Scientist: What surface does this minibinder cover on its target, a FeoA family protein from Eubacteriales?

The target sequence is: MSKALSDLKLGEKATITSITAPLPIKQRFMDMGLVKGSQVAIEKLAPLGNPIQISLKGYSLCIRKEDAQYILIA

The starting binder, 86 residues long, is: SQEEEDEEGIERIKEELSPIAAKLGAQDIWFLYRAKREKDDIVVTLRTRKKGVIKDKILRAPKSLGKDEMAGILIKRAGEWLKEQQ

Computed backbone of the complex, before any changes:
């Protein structure tokens, strides 16, 4: 049922509902501003689907696909 | 208008930084960037996170240079700084 950031398609927007990663990984997300309630959108997908470039509050950020799977969205 | 020139310059900056962000992300170097208008300048904020170390850089160029020169300066300086992060 839960959809992850890694599942979004180009141009889709979503809101982060939870982050399921262990604390050290979750801390990386928090350092870059990825937290529950943040609105994100896919800006670009590399040809192989990794990394994923997203927008977050006017910032752009590239995230590895394996990291994005921990970020649940709605 | 000045606002249109600023936004066109900002869009160019973002487009040029995008492939660098992808390259860094593939190397597990998280790169966050933003370009915004201020009163007299366009300001580019850069942050990298590599192996738990966060580094920040703020770059400025005057709007009065026009979009092409302003964007070019910011892209060049951002690229030089980012090259040092790899």
């Amino acid at each position: 049922m839960s959809k992850a950031l890694s599942d979004l398609k180009l141009g889709e927007k979503a809101t982060i509902t939870s982050i399921t990663a262990p604390l050290p990984i979750k801390q990386r997300f928090m350092d870059m501003g990825l937290v529950k309630g943040s609105q994100v959108a896919i800006e670009k997908l590399a040809p192989l689907g990794n990394p994923i470039q997203i927008s977050l509050k006017g910032y752009s950020l590239c995230i590895r696909k394996e990291d994005a799977q921990y970020i649940l969205i709605a | 208008s000045q606002e249109e020139e600023d936004e066109e310059g900002i869009e160019r900056i973002k487009e040029e930084l995008s492939p660098i962000a992808a390259k860094l992300g593939a190397q597990d170097i998280w790169f966050l960037y933003r370009a915004k208008r201020e009163k007299d300048d366009i300001v580019v904020t850069l942050r990298t996170r590599k192996k738990g170390v966060i580094k920040d850089k703020i770059l400025r160029a005057p709007k009065s240079l026009g979009k092409d020169e302003m964007a070019g300066i910011l892209i060049k300086r951002a690229g030089e700084w980012l090259k040092e992060q790899q």

Colleague: It covers a target strand running from Y59 to I63, the nearby K44 and Q53, and a helix bearing R28, D31 and M32. The binder's first strand pairs with that target strand, with its first helix alongside. All the structures and outcomes here are computed, and none has been tested experimentally.

Scientist: The starting design is the current lead. What does L32→H do in the binder's first strand?

Colleague: Predicted affinity falls. Leucine rests against the target's M32 and Y59, whereas the histidine variant cannot be placed on the target with confidence. A polar ring is probably a poor match for those largely nonpolar neighbours.

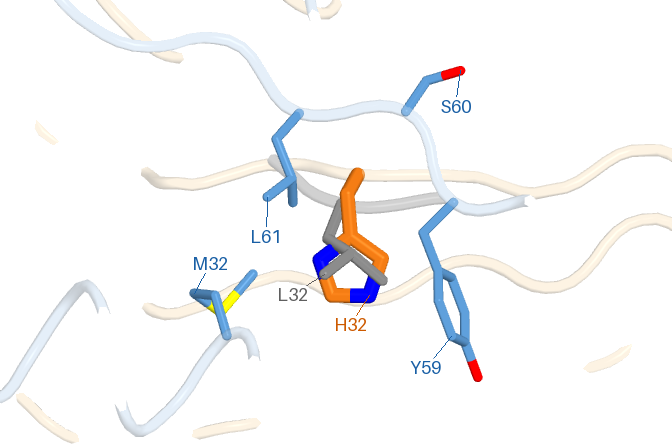
Binder change L32→H, with the old side chain in gray, the new one in orange, and target residues M32, Y59, S60 and L61 in blue. Dashes in these pictures mark polar contacts in a single prediction; a bond that most other predictions lack is treated as absent in the text.

Scientist: How about R49→V, in the binder's second strand?

Colleague: It ranks about the same, so the current lead stays. Arginine forms a salt bridge with target D31 and touches M32 and R28, but it shares R28's positive charge. Valine keeps only the M32 contact. Losing an attraction and a repulsion together may roughly cancel out.

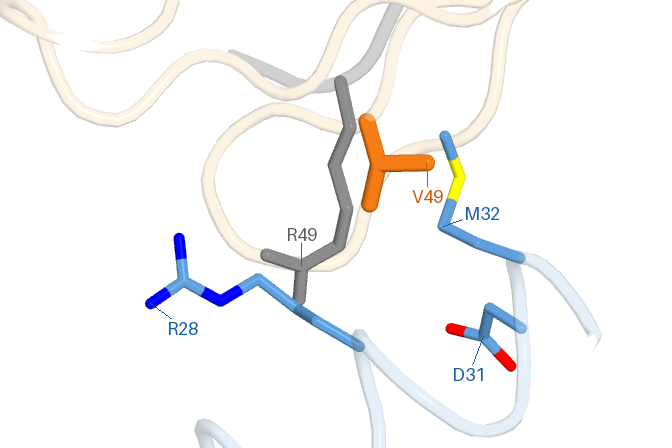
Binder change R49→V beside target R28, D31 and M32.

Scientist: What happens with D28→G, in the loop before the binder's first strand?

Colleague: The change is predicted to be harmless, but it brings no gain and is not kept. Aspartate makes salt bridges with target R28 and R64, while lying near the like-charged D67. Glycine only grazes R28, and binder L32 picks up a contact with target L61. Those salt bridges seem dispensable in this setting.

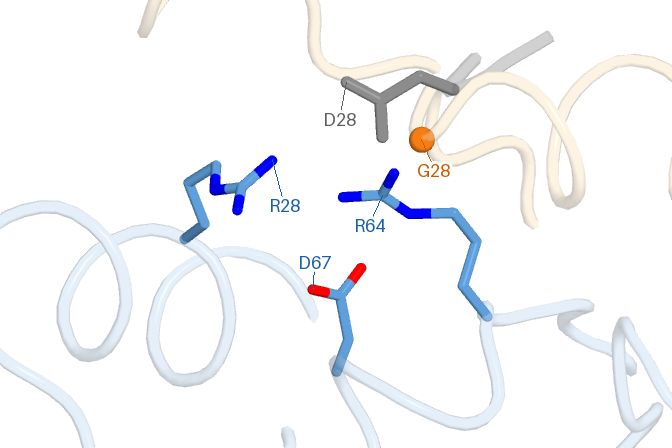
Binder change D28→G near target R28, R64 and D67.

Scientist: And Y33→F, in the binder's first strand?

Colleague: That ranks lower. Tyrosine hydrogen-bonds to target Q53 and lies against S60, to which it also bonds backbone to backbone. With phenylalanine, no reliable bound arrangement emerges. Only the hydroxyl is removed, which suggests that its bond to Q53 matters.

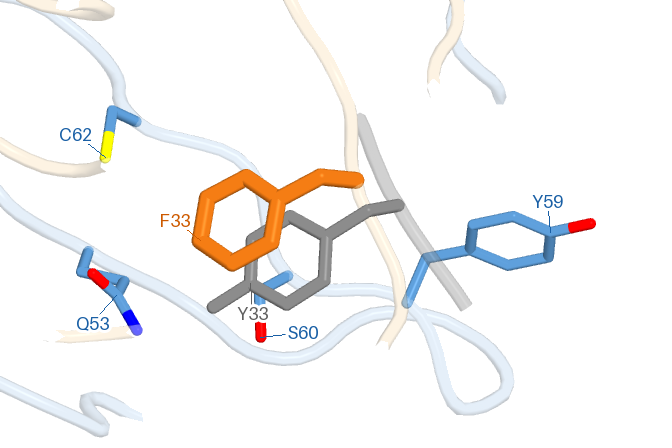
Binder change Y33→F with target Q53, Y59, S60 and C62.

Scientist: What does R34→F do, one position along that strand?

Colleague: It is expected to reduce affinity. Arginine lies against target G58 and Y59, and the binder's placement becomes uncertain with phenylalanine. A rigid ring may be unable to follow this surface as a flexible, polar-tipped chain does.

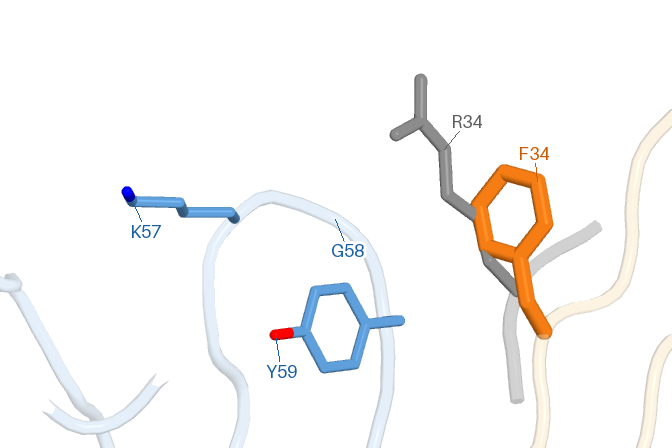
Binder change R34→F next to target K57, G58 and Y59.

Scientist: How does W30→F fare, in the same binder strand?

Colleague: Predicted affinity hardly moves, and the current lead stands. Tryptophan touches target R28, F29, M32 and L61, while the smaller phenylalanine reaches only R28 and M32. The larger ring's extra contacts apparently add little.

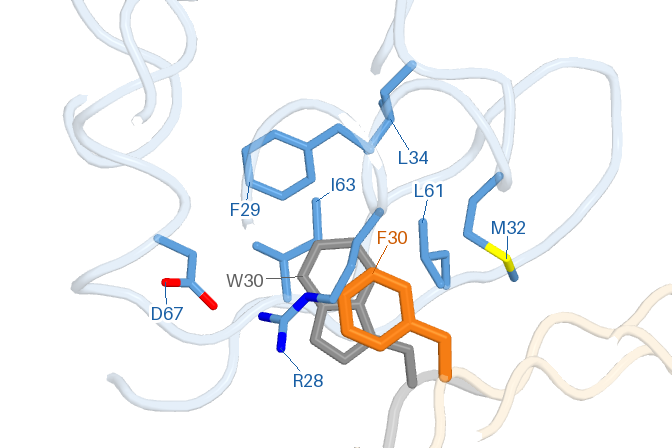
Binder change W30→F among target residues including R28, F29, M32 and L61.

Scientist: What about S18→E, in the binder's first helix?

Colleague: The modelled interaction gets weaker. Serine hydrogen-bonds to target K44 and Q53, and the glutamate variant has no dependable docked position. Although an acid could in principle pair with that lysine, glutamate may be too long for the space serine occupies.

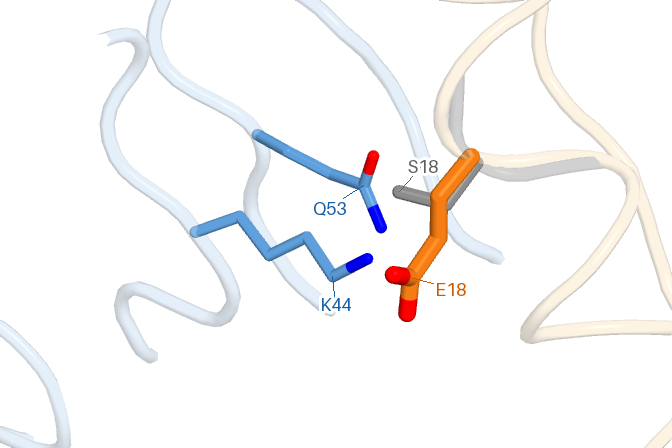
Binder change S18→E, overlaid on the earlier design's pose, with target K44 and Q53.

Scientist: What comes of L32→F, in the binder's first strand?

Colleague: It is predicted to be harmful. Leucine's fit against target M32 and Y59 gives way to an uncertain complex. Since phenylalanine is nonpolar, polarity alone cannot explain both this trial and the histidine one. The site probably prefers leucine's branched shape to a flat ring.

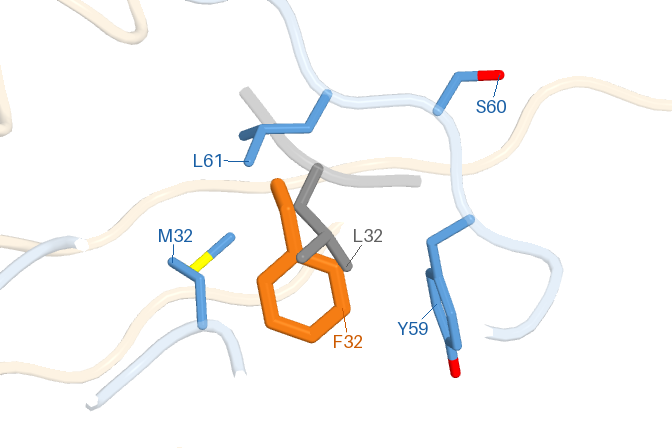
Binder change L32→F beside target M32, Y59, S60 and L61.

Scientist: And D28→L in the binder's loop?

Colleague: This variant ranks lower. Aspartate pairs with target R28 and R64, while leucine leaves the binding geometry unresolved. Glycine gives up the same salt bridges harmlessly, so the likelier problem is a bulky, greasy group among charged target residues.

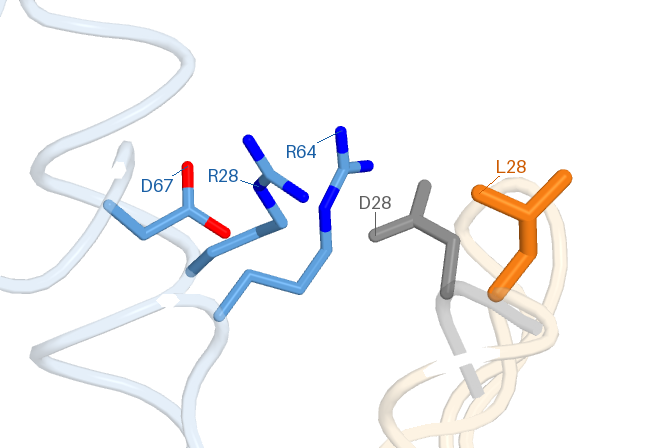
Binder change D28→L, superimposed on the earlier design's pose, with target R28, R64 and D67.

Scientist: What is the effect of I54→S, in the binder's third strand?

Colleague: Predicted affinity drops. Isoleucine leans on target D31, and with serine the binder finds no well-defined position. Isoleucine also favors strand structure, so serine might cost both a contact and some support for the binder's sheet.

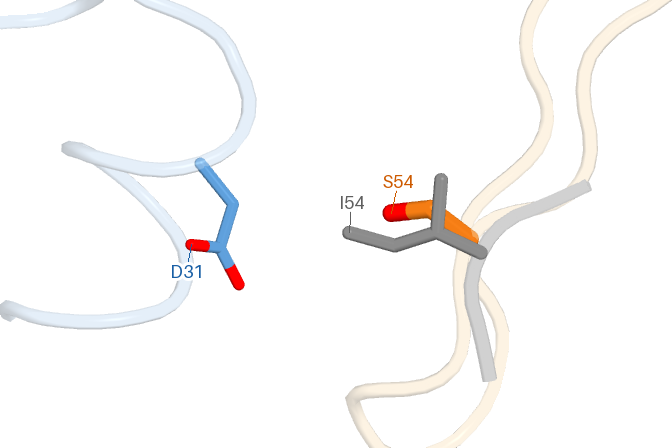
Binder change I54→S, laid onto the earlier design's pose, near target D31.

Scientist: How does K14→Y do, in the binder's first helix?

Colleague: It ranks below the current lead. Lysine has no consistent contact with the target, and the tyrosine variant gives no trustworthy complex to inspect. The contacts do not explain this result.

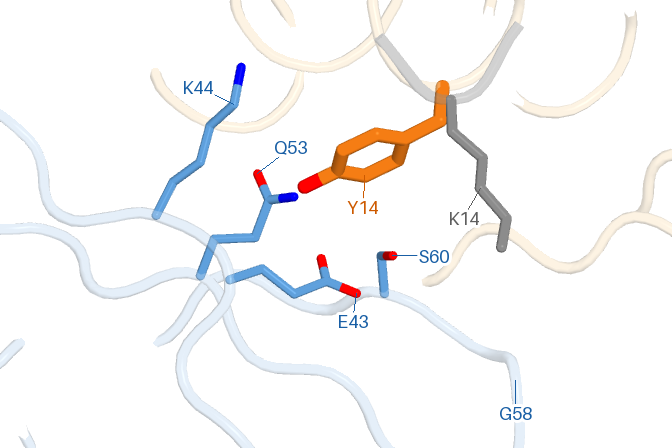
Binder change K14→Y, overlaid on the earlier design's pose, with target residues including E43, K44 and Q53.

Scientist: What about S18→N, in that same helix?

Colleague: Affinity is expected to fall. Serine's hydrogen bonds to target K44 and Q53 are of a kind asparagine could make, yet the variant's docking is uncertain. Taken with glutamate, this suggests that the position needs small size as well as polarity.

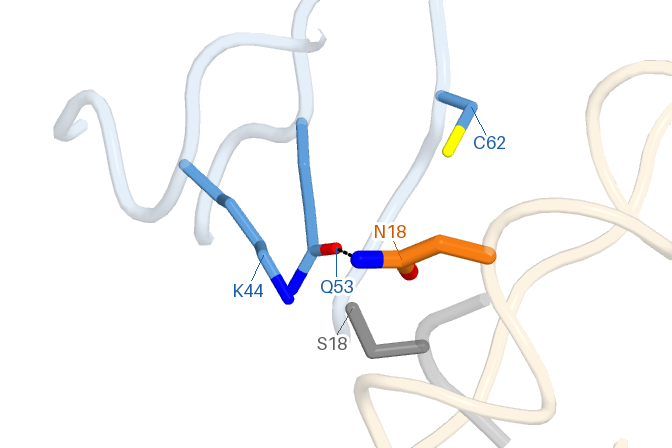
Binder change S18→N near target K44, Q53 and C62.

Scientist: What does W30→D do, in the binder's first strand?

Colleague: Predicted affinity rises sharply, and this variant becomes the current lead. Aspartate gives up tryptophan's contacts with target F29 and L61, still touches M32, and forms a salt bridge with R28. Binder D28 loses its own bridge to that arginine. Since swapping one ring for another makes little difference, the gain plausibly comes from placing a negative charge where the target presents a positive one.

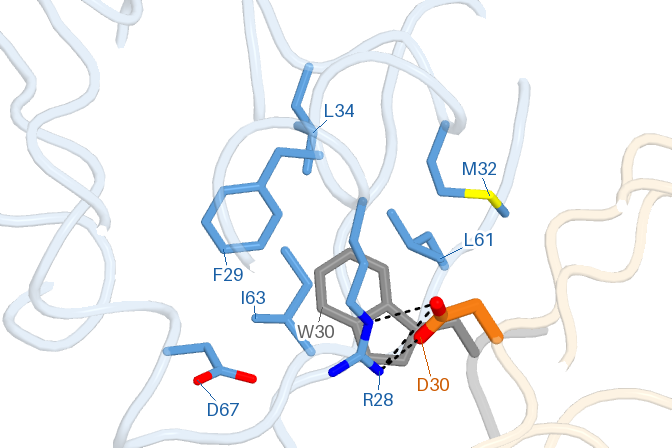
Binder change W30→D among target residues including R28, F29, M32 and L61.

Scientist: With D30 carried forward in the binder, what does G25→L do in its first helix?

Colleague: The modelled interaction gets much stronger, making this the current lead. Glycine has no lasting contact with the target. Leucine nestles against target P51, C62, I63 and R64, and its backbone hydrogen-bonds to R64. It probably covers a partly nonpolar patch that glycine leaves open, anchoring the helix.

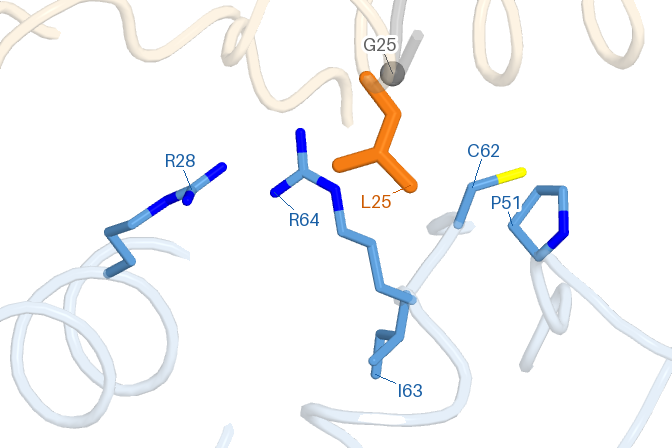
Binder change G25→L with target R28, P51, C62, I63 and R64.

Scientist: On the binder carrying L25 and D30, how does I54→K fare in the third strand?

Colleague: It ranks about level and is not adopted. Lysine only brushes target D31, where isoleucine sits against it. Binder R47 loses its hydrogen bond to the D31 backbone and meets target Y59 instead, and binder R47 and R49 both lose contact with target M32. Lysine's long chain may supply bulk that serine lacks, though those trials start from different designs.

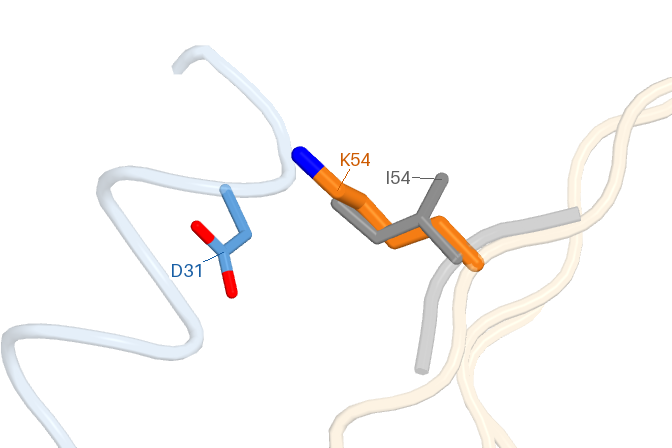
Binder change I54→K beside target D31.

Scientist: And T45→F, in the binder's second strand?

Colleague: Predicted affinity is essentially unchanged, so threonine stays. Both side chains touch target Y59, but with phenylalanine, binder R34 loses the hydrogen bond it makes to Y59 in the current lead. Any benefit from the larger ring may be offset by that loss.

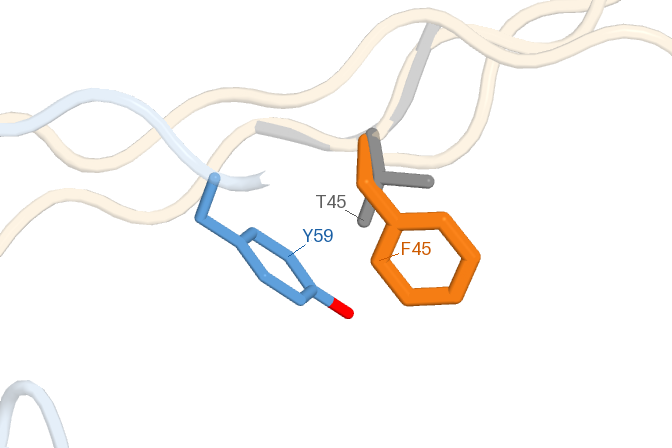
Binder change T45→F next to target Y59.

Scientist: What happens with R34→Y, in the binder's first strand?

Colleague: It is predicted to be harmful and is not kept. Tyrosine preserves the contacts with target G58 and Y59 but lacks arginine's hydrogen bond to Y59. Binder R47 also loses its bond to the backbone of target D31. Both rings tried here rank lower, suggesting that arginine's flexibility and polar tip suit the site.

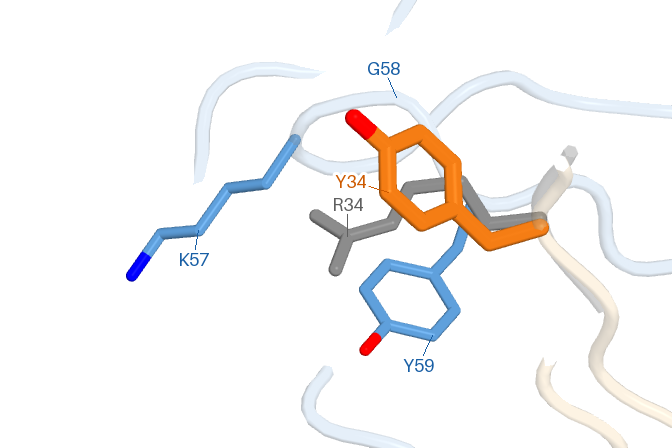
Binder change R34→Y with target K57, G58 and Y59.

Scientist: Which design ranks highest overall?

Colleague: The one combining W30→D and G25→L, which ranks far above the start and has a confidently predicted interface.

Its sequence is: SQEEEDEEGIERIKEELSPIAAKLLAQDIDFLYRAKREKDDIVVTLRTRKKGVIKDKILRAPKSLGKDEMAGILIKRAGEWLKEQQ

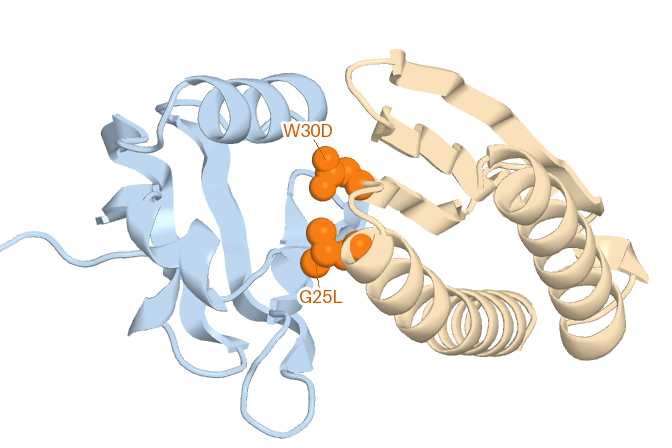
The whole final complex, with the target in pale blue, the binder in pale orange, and the side chains from G25→L and W30→D as orange spheres.

Scientist: So what does this target want from a binder?

Colleague: The predictions favor an acid at binder position 30, facing target R28, and a nonpolar side chain such as leucine at 25, against target P51, C62, I63 and R64. Along the binder's pairing strand, they favor leucine at 32 against target M32, Y59 and L61, tyrosine at 33 bonding to target Q53 and S60, and arginine at 34 beside target Y59. Binder position 18 does best with a small, polar serine for target K44 and Q53.

Binder positions 45 and 49 look more forgiving, on the evidence of one change each, while 28 accepts glycine and 54 accepts lysine. In the binder, the predictions disfavor rings at 32 and 34, removing the hydroxyl at 33, larger side chains at 18, leucine at 28, serine at 54 and tyrosine at 14.